An antibody against this site must solve two chemical problems at once: covering exposed aliphatic side chains, and accommodating the arginines, lysines and glutamates on the β-strands beside them. Burying a nonpolar surface is generally favorable, whereas burying a charge is costly unless it finds a partner. The target is a putative RNA-binding protein from unclassified Candidatus Methanoperedenaceae, or possibly one domain of it.

Target sequence: MIGENENLNTSPANQEEMCELKTILVDGERRETLMENTIRIRITGDRIELTDILGERKITDGKIKEINITRQEAIIVK

Starting antibody Fv: VH: EVQLLESGGGLVQPGGSLRLSCAASGFTLSRYASSWVRQAPGKGLEWVSVIAYGENLTYYADSVKGRFTISRDNSKNTLYLQMNSLRAEDTAVYYCTTWVLSDYEPDKEYWGQGTLVTVSS VL: DIVMTQSPLSLPVTPGEPASISCRSSQSAQDRYGINSFDWYLQKPGQSPQLLIYLVSNRDSGVPDRFSGSGSGTDFTLKISRVEAEDVGVYYCMQNRNGLSTFGQGTKLEIK

This is the structural model for those sequences.
């Protein structure tokens, strides 16, 4: 969403608000959706922790390549 | 200080209804998924229900599906469990729990102290 | 229905000795992305449950490093390298799958 942005065309700005993101893992030629409704991505070195709207968690290694709020996507590369 | 406080337990007849409340303080409940977990006296833990962040997506254990409804009132920062058509096997201590995400401290799963529901004639 | 079977159900341990608890699930904890959503909880006497290990092997904040978790798919293990008096309580495994959670029946750890 924000900092200065918006979710799915209707979000007003200005809160501690977590946007839902599709988190996609790219590993060479492979492209896989790792999590459909990500509400938090925490990065510690190469470790990436994901939490979804149900509180389910996933951990992967990699780097964030792109976060696109308009498409609600986060791209992780290995 | 983050706290979760359940209330609304008590003695109820089979077939009766009861609404449990879980008041959250120290964080905004609607920003996270929240669950109810129960524990029959002297028994183990049994997950009951979860409500997601945002979209009112909810899931229920088969044992309570159709009888229990999880909900949240954001203006009161409170989670609810509406329990209808109660049965003896619903007798348990009911806990609410929430995984709270933190900016600068470790994330933490908080549990309330529990509220006892006794279903007995 | 998913069934989580813990072994042993009762575990008396001499202080300072290791302990090991097994949990077997009737369905794989591994999701379609290869992630095992499998946790361990501890309920100390008179207390609410608390998270101990999440995602198989990750210790929750404040959990001593004598606790470790391992496993995948249907078979998981919690180990305590040296049991201390504060470790008494009931240990539960838990599997989360597509928003549905299932606990094991519990293992009561006691100091003898």
């Amino acid at each position: 969403m924000i900092g200065e942005n918006e979710n799915l065309n209707t979000s007003p700005a200005n809160q501690e608000e977590m946007c839902e993101l599709k988190t996609i893992l790219v590993d060479g030629e492979r492209r896989e959706t790792l999590m459909e409704n990500t509400i938090r991505i925490r990065i510690t070195g190469d470790r990436i922790e994901l939490t979804d709207i149900l509180g389910e968690r996933k951990i992967t290694d990699g780097k964030i390549k792109e976060i696109n709020i308009t498409r609600q996507e986060a791209i992780i590369v290995k | 200080e983050v706290q979760l406080l359940e209330s609304g337990g008590g003695l109820v007849q089979p077939g009766g209804s009861l609404r449990l409340s879980c008041a959250a303080s120290g964080f905004t409940l609607s920003r996270y998924a929240s669950s109810w977990v129960r524990q029959a006296p002297g028994k183990g833990l049994e997950w009951v229900s979860v409500i997601a962040y945002g979209e009112n997506l909810t899931y229920y254990a088969d044992s309570v599906k159709g009888r229990f409804t999880i909900s949240r009132d954001n203006s009161k920062n409170t989670l609810y469990l509406q329990m209808n058509s109660l049965r003896a096997e619903d007798t348990a201590v009911y806990y609410c729990t929430t995984w709270v995400l933190s900016d600068y401290e470790p994330d933490k799963e908080y549990w309330g102290q529990g509220t006892l529901v006794t279903v007995s004639s | 229905d998913i069934v989580m079977t813990q072994s042993p159900l009762s575990l008396p341990v001499t202080p300072g000795e290791p302990a090991s608890i097994s949990c077997r699930s009737s369905q794989s904890a591994q999701d379609r992305y290869g992630i095992n959503s499998f946790d361990w909880y501890l309920q100390k006497p008179g207390q609410s449950p608390q998270l101990l290990i999440y995602l198989v092997s990750n210790r929750d904040s404040g959990v001593p490093d004598r606790f470790s978790g391992s496993g995948s798919g249907t078979d998981f293990t919690l180990k305590i390298s040296r049991v201390e008096a504060e470790d008494v309580g009931v240990y539960y495994c838990m599997q989360n799958r597509n928003g549905l959670s299932t606990f094991g029946q519990g293992t009561k750890l006691e100091i003898k």

All structures and outcomes here are computed predictions, and none has been measured. The prefixes H: and L: mark the antibody's heavy and light chains, and target residues have no prefix. Numbering is sequential along each chain.

In the starting model, CDR-H1 and CDR-H2 gather around the target loop bearing I53 and L54. CDR-H3 reaches I39, R40, R42 and R57, while the light chain lies along E56 to I59. Each candidate is built from, and compared with, the best design so far, called the reference.

## Candidate 1: H:E55Q

H:E55Q removes the charge from a CDR-H2 glutamate that has no steady contact with the target. Predicted binding is unchanged, and the starting design remains the reference. The glutamine rests against M18, a contact that apparently adds little.

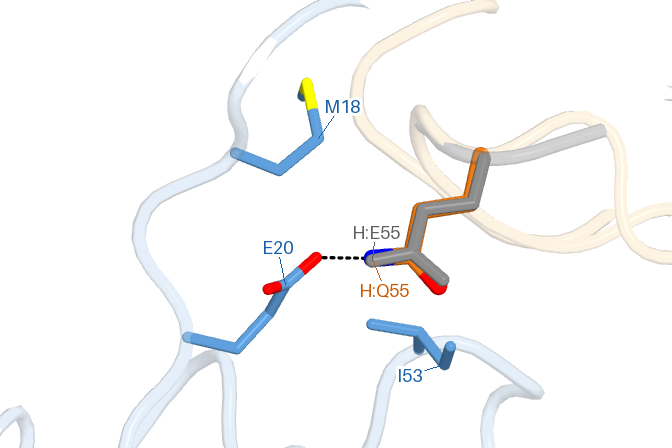
H:E55Q near M18, E20 and I53, with the old binder laid onto the new pose; in close-ups the old side chain is gray, the new one orange and target residues blue. Throughout, dashed lines are the polar contacts of just the one model drawn; the text follows the consensus of the predictions, so the two can differ.

## Candidate 2: L:Y33R

In CDR-L1, L:Y33 lies against T33 and L34 and hydrogen-bonds to the T33 backbone. With L:Y33R, the candidate ranks about level with the reference and is not kept. Arginine retains the L34 contact and forms a salt bridge with E32, so one polar interaction seems to stand in for another.

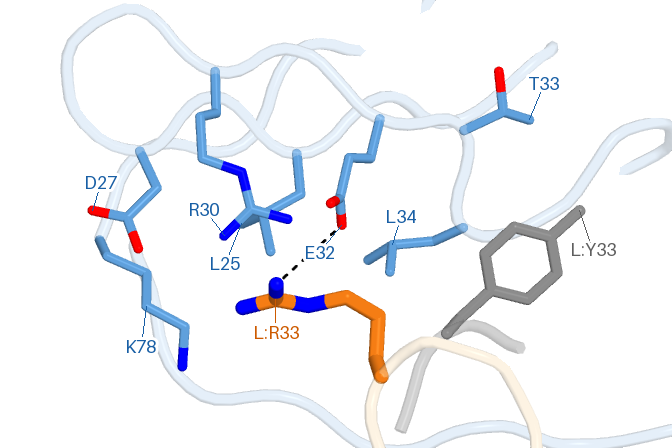
L:Y33R with target residues including R30, E32, T33 and L34.

## Candidate 3: H:D107Q

H:D107Q replaces a CDR-H3 aspartate that forms salt bridges with R40 and R42, close to the like-charged E49. Predicted affinity falls, so the aspartate stays.

Glutamine only grazes R42. The backbone hydrogen bond from H:S102 to R42 also disappears, as does the salt bridge between L:D39 and R57. A neutral amide probably cannot replace a carboxylate between these arginines, even though it avoids repelling E49.

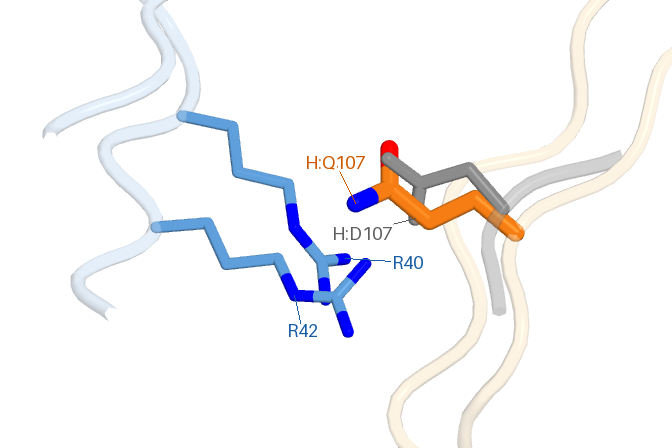
H:D107Q beside R40 and R42.

## Candidate 4: H:R31N

H:R31N shortens and neutralizes a CDR-H1 arginine that just brushes I39. The ranking holds steady, and the reference stands. Asparagine is equally marginal at I39, which suggests that this position contributes little in this pose. Elsewhere, L:N96 loses contact with E56.

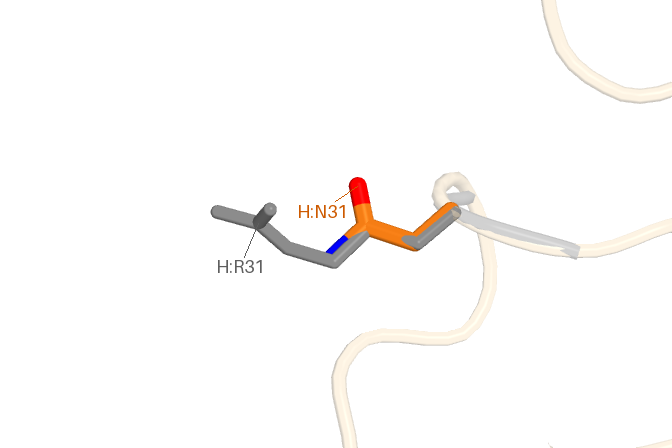
H:R31N, with the old binder laid onto the new pose and no target residue near enough to draw.

## Candidate 5: H:W99Y and L:N98K

H:W99Y changes a CDR-H3 tryptophan that lies against R57, and L:N98K changes a CDR-L3 asparagine that makes a backbone hydrogen bond to E56. The pair is predicted to bind better and becomes the reference.

Tyrosine keeps the packing against R57 and adds a hydrogen bond to it. The lysine only skims L54 and E56, and L:D39 loses its salt bridge with R57. A ring that offers both packing and a polar partner plausibly suits the arginine, but neither substitution is tested alone.

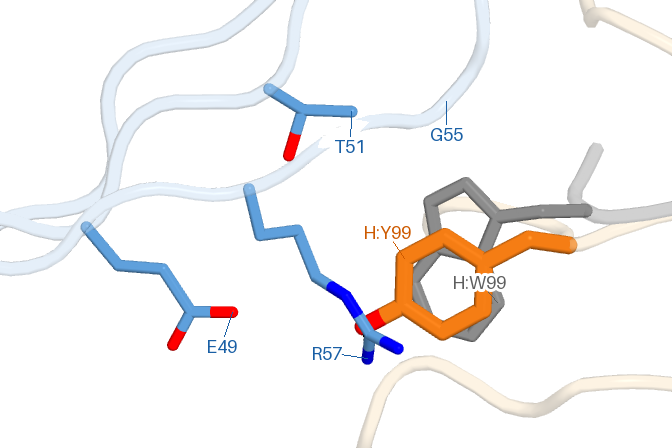
H:W99Y among E49, T51, G55 and R57.

## Candidate 6: H:L57F and L:Y33H

In the new reference, H:L57 of CDR-H2 touches N5, while L:Y33 contacts E32, T33 and L34 and bonds to the T33 backbone. H:L57F with L:Y33H leaves predicted binding unchanged, and neither is retained. Phenylalanine settles against I53. Histidine preserves the bond to T33 and adds one to E32, so it appears to do much the same job as tyrosine.

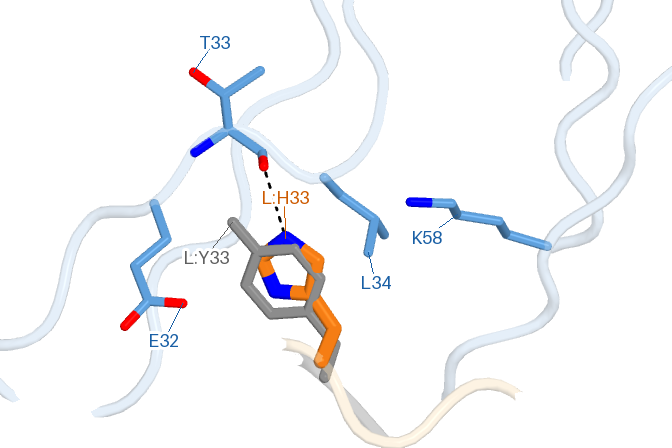
L:Y33H with E32, T33, L34 and K58.

## Candidate 7: H:T58Y and L:R32N

H:T58Y enlarges a CDR-H2 residue with no lasting target contact, and L:R32N removes a CDR-L1 arginine paired with E32. This candidate ranks about the same, so the reference is kept. The tyrosine finds no steady partner, and the asparagine scarcely reaches R30. The lost salt bridge may be worth little, as is common for ion pairs exposed to water.

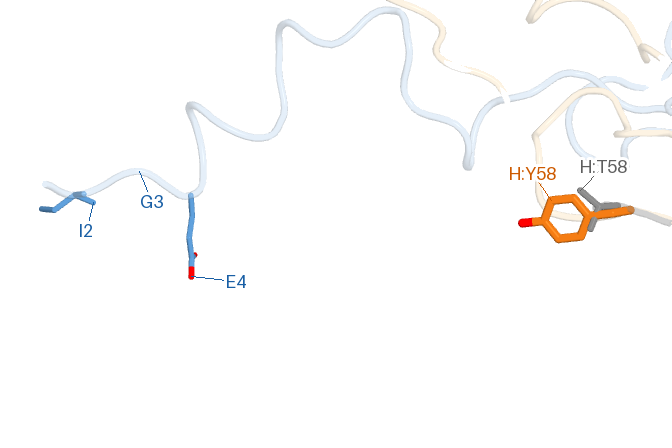
H:T58Y near I2, G3 and E4.

## Candidate 8: H:Y53A

H:Y53A strips the ring from a CDR-H2 tyrosine that contacts M18, I39 and I53 and shares a main-chain hydrogen bond with I53. Predicted affinity rises, and the substitution joins the reference.

Alanine keeps that bond, which needs no particular side chain, and still touches I53. Its contacts with M18 and I39 are gone, as is that of H:A52 with L54. These losses do not explain the gain, though a small residue may let the loop sit more comfortably against I53.

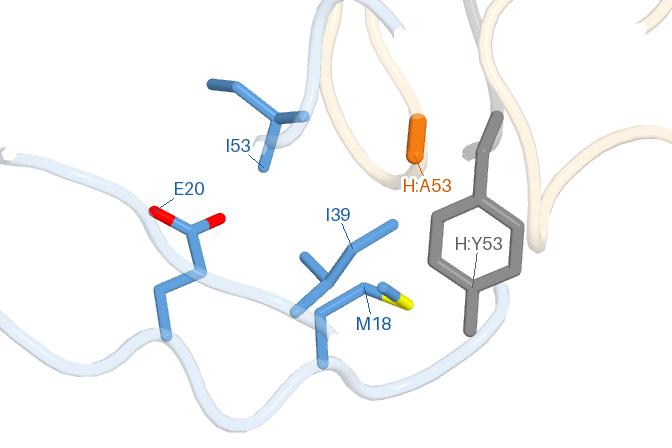
H:Y53A with M18, E20, I39 and I53.

## Candidate 9: H:A33E and L:Y54T

H:A33E puts a glutamate where a CDR-H1 alanine meets L54, and L:Y54T shrinks a framework tyrosine lying against R57. The candidate ranks far worse and is discarded.

No reliable pose emerges, so new contacts cannot be assigned. Forcing a larger, charged group against a leucine could be costly, as could removing the ring beside R57. Either or both may be responsible.

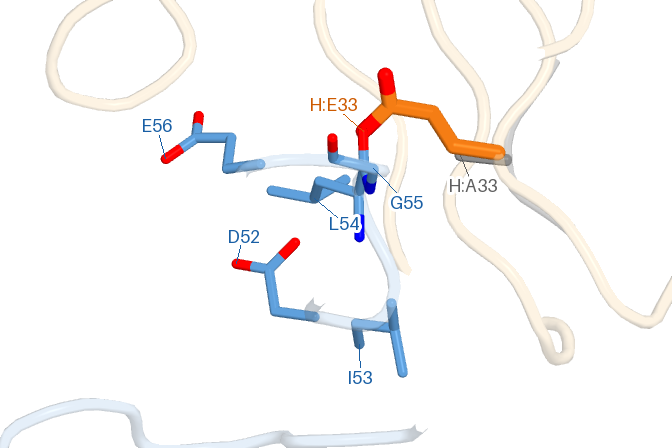
H:A33E laid onto the earlier design's pose, beside target residues D52 to E56.

## Candidate 10: L:Y33D

L:Y33 now contacts L25, E32 and L34, with a hydrogen bond to E32. Making it acidic through L:Y33D has no clear effect on predicted affinity, and tyrosine stays. Aspartate still touches L34 and pairs with K58, but it also sits near the negative E32. Attraction and repulsion may roughly cancel.

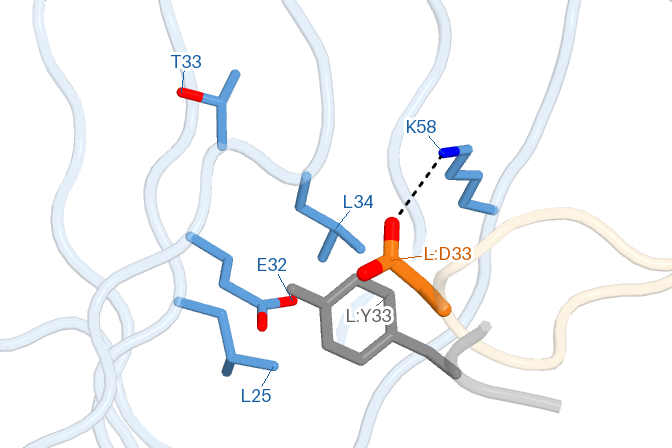
L:Y33D with L25, E32, T33, L34 and K58.

## Candidate 11: H:E55D

H:E55D shortens a glutamate that now rests on I53, near the like-charged E20. The candidate ranks neither higher nor lower and is set aside. Aspartate gives up the I53 contact and remains close to E20. Together with candidate 1, this suggests that little depends on this side chain.

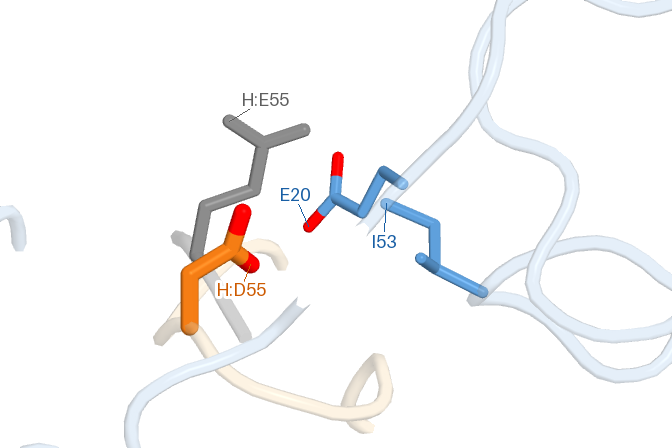
H:E55D beside E20 and I53.

## Candidate 12: H:R31N and L:L55Q

H:R31N returns in a setting where the arginine forms a salt bridge with E16. It is paired with L:L55Q, at a CDR-L2 leucine lying across R57, K58 and I59. Predicted binding is reduced, and both are dropped.

The asparagine makes only glancing contact with M18 and I39. The glutamine keeps K58 and I59 and bonds to the I59 backbone, but loses R57. Gains elsewhere, including a hydrogen bond from L:Y54 to R47, do not compensate. Leucine may suit this strand better, yet H:R31N could share the blame, because in candidate 4 it had no salt bridge to lose.

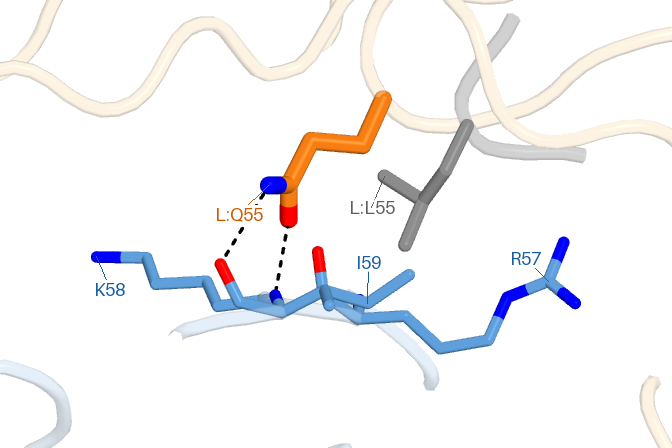
L:L55Q against R57, K58 and I59.

## Candidate 13: H:L101Y and L:K98N

H:L101Y alters a CDR-H3 leucine nestled against I39, R40 and T51, while L:K98N reverts a lysine that hardly touches E56. Predicted binding is about the same, and the reference carries on.

The tyrosine contacts only R40, and the asparagine regains its backbone bond to E56. Elsewhere, the H:S102 bond to R42 and polar contacts from CDR-L1 to E32 are lost. The result hints that the lysine is dispensable, although opposing effects could be hidden in the pair.

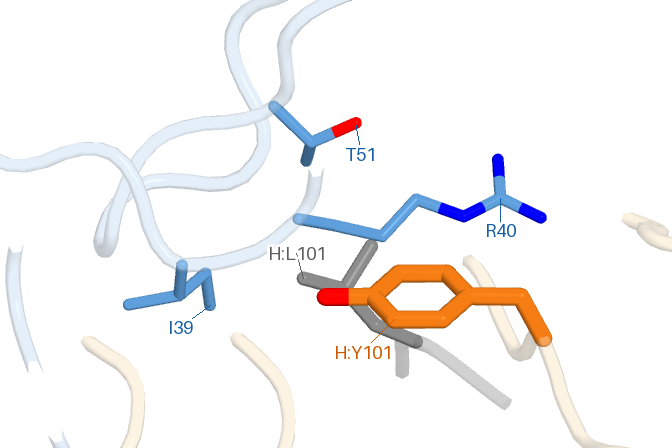
H:L101Y with I39, R40 and T51.

## Candidate 14: L:L100R

L:L100R adds a positive charge at a CDR-L3 position with no stable target contact. The ranking is essentially unmoved, so leucine remains. Arginine forms a salt bridge with E6, but this part of the target, near the start of the chain, may be too mobile to reward it.

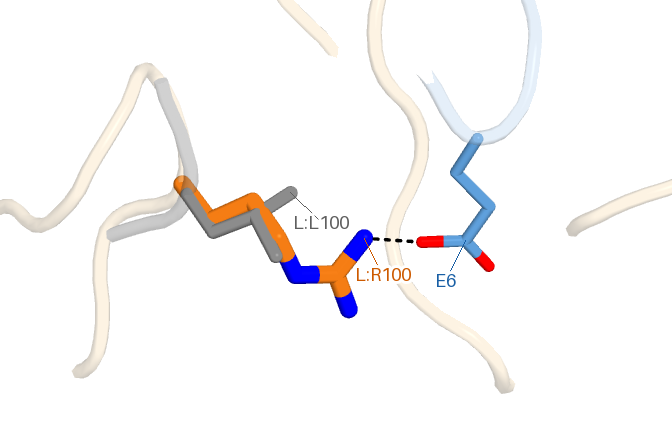
L:L100R and E6, with the old binder laid onto the new pose.

## Candidate 15: H:L57I and H:D107A

H:L57I reshapes a leucine that now only brushes I53 and L54, and H:D107A removes the carboxylate paired with R40 and R42. The combination is predicted to bind worse and is rejected.

Isoleucine stays at the fringe of I53, while alanine has no steady contact. The backbone bond of H:S102 moves from R42 to R40. Since H:D107Q alone also ranks lower, the missing salt bridges are the likelier cause.

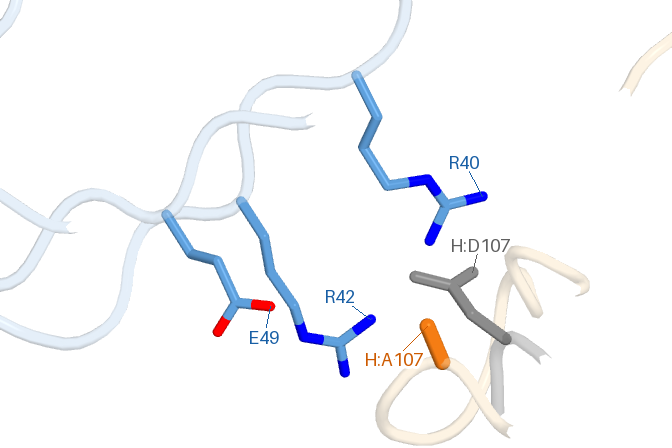
H:D107A with R40, R42 and E49.

## Candidate 16: H:L101F and L:G34V

H:L101F places a nonpolar ring where leucine contacts I39, R40 and T51. L:G34V adds a side chain to a CDR-L1 glycine that has no steady partner. The candidate ranks higher and becomes the reference.

Phenylalanine keeps the leucine's partners, unlike the tyrosine of candidate 13, and valine packs against the target's L34 and K58. The pose also shifts: H:L57 meets L54, H:Y99 bonds to R40, and L:Y33 bonds to D27 in place of E32. The H:S102 bond to R42 and the salt bridge from L:D31 to K58 are lost. Added nonpolar packing is a plausible cause, but the credit cannot be divided between the substitutions.

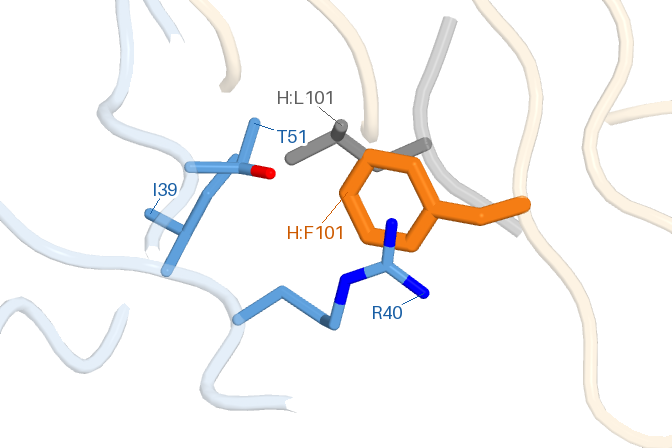
H:L101F with I39, R40 and T51.

## Candidate 17: H:N56D and L:I35V

H:N56D adds a charge at a CDR-H2 position without a regular contact, and L:I35V trims a CDR-L1 residue whose main chain bonds to that of I59. Predicted affinity stays level, and neither is adopted. Aspartate just reaches Q15. Valine keeps the main-chain bond, which presumably does not need the extra carbon of isoleucine.

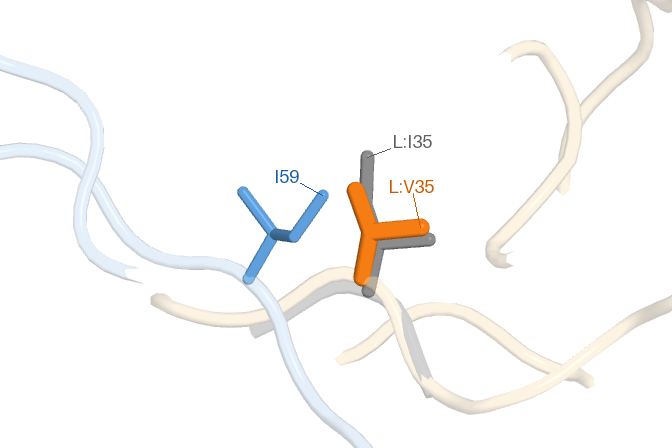
L:I35V beside I59.

## The resulting design

The best design is candidate 16, which carries H:Y53A, H:W99Y, H:L101F, L:G34V and L:N98K. It ranks far better than the starting antibody, and its interface is predicted with confidence.

Final sequence: VH: EVQLLESGGGLVQPGGSLRLSCAASGFTLSRYASSWVRQAPGKGLEWVSVIAAGENLTYYADSVKGRFTISRDNSKNTLYLQMNSLRAEDTAVYYCTTYVFSDYEPDKEYWGQGTLVTVSS VL: DIVMTQSPLSLPVTPGEPASISCRSSQSAQDRYVINSFDWYLQKPGQSPQLLIYLVSNRDSGVPDRFSGSGSGTDFTLKISRVEAEDVGVYYCMQNRKGLSTFGQGTKLEIK

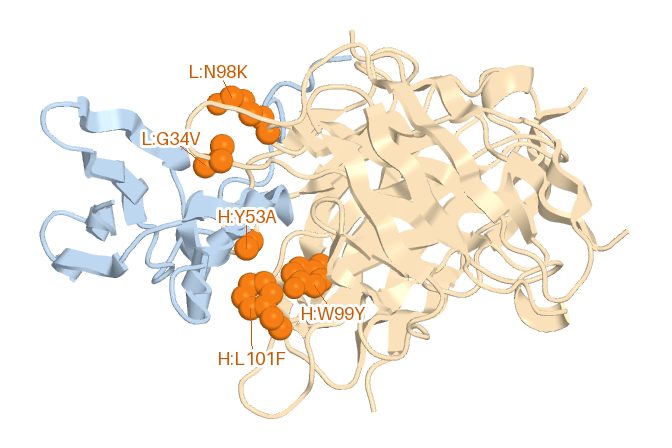
The whole final complex, with the target pale blue, the binder pale orange and side chains that differ from the start as orange spheres.

## What this target asks of a binder

At the I53 and L54 loop, the predictions favor a compact, largely nonpolar cradle, supplied by H:A33, H:V50, H:A52, H:A53, H:L57 and H:Y59. Alanine is preferred to tyrosine at H:53, the only gain traced to a single substitution. At R40 and R42 they favor a carboxylate at H:107, since both candidates lacking it rank lower.

Along the strands, the favored design places tyrosine at H:99 between R40 and R57, phenylalanine at H:101 over I39 and T51, and valine at L:34 against the target's L34 and K58, though each was tested only in a pair. L:Y54 and L:L55 cover R57, while L:I35 and L:S37 make main-chain bonds to I59 and R57.

The predictions argue against neutralizing H:D107. They also disfavor a charge at H:33 combined with loss of the L:Y54 ring, and a polar L:55 combined with loss of H:R31. Positions H:55 and L:33 tolerate every replacement tried, and new salt bridges to E6, E32 or K58 bring no clear gain. Overall, the models favor keeping the charge that meets R40 and R42 and fitting the surrounding surface with uncharged side chains of suitable size.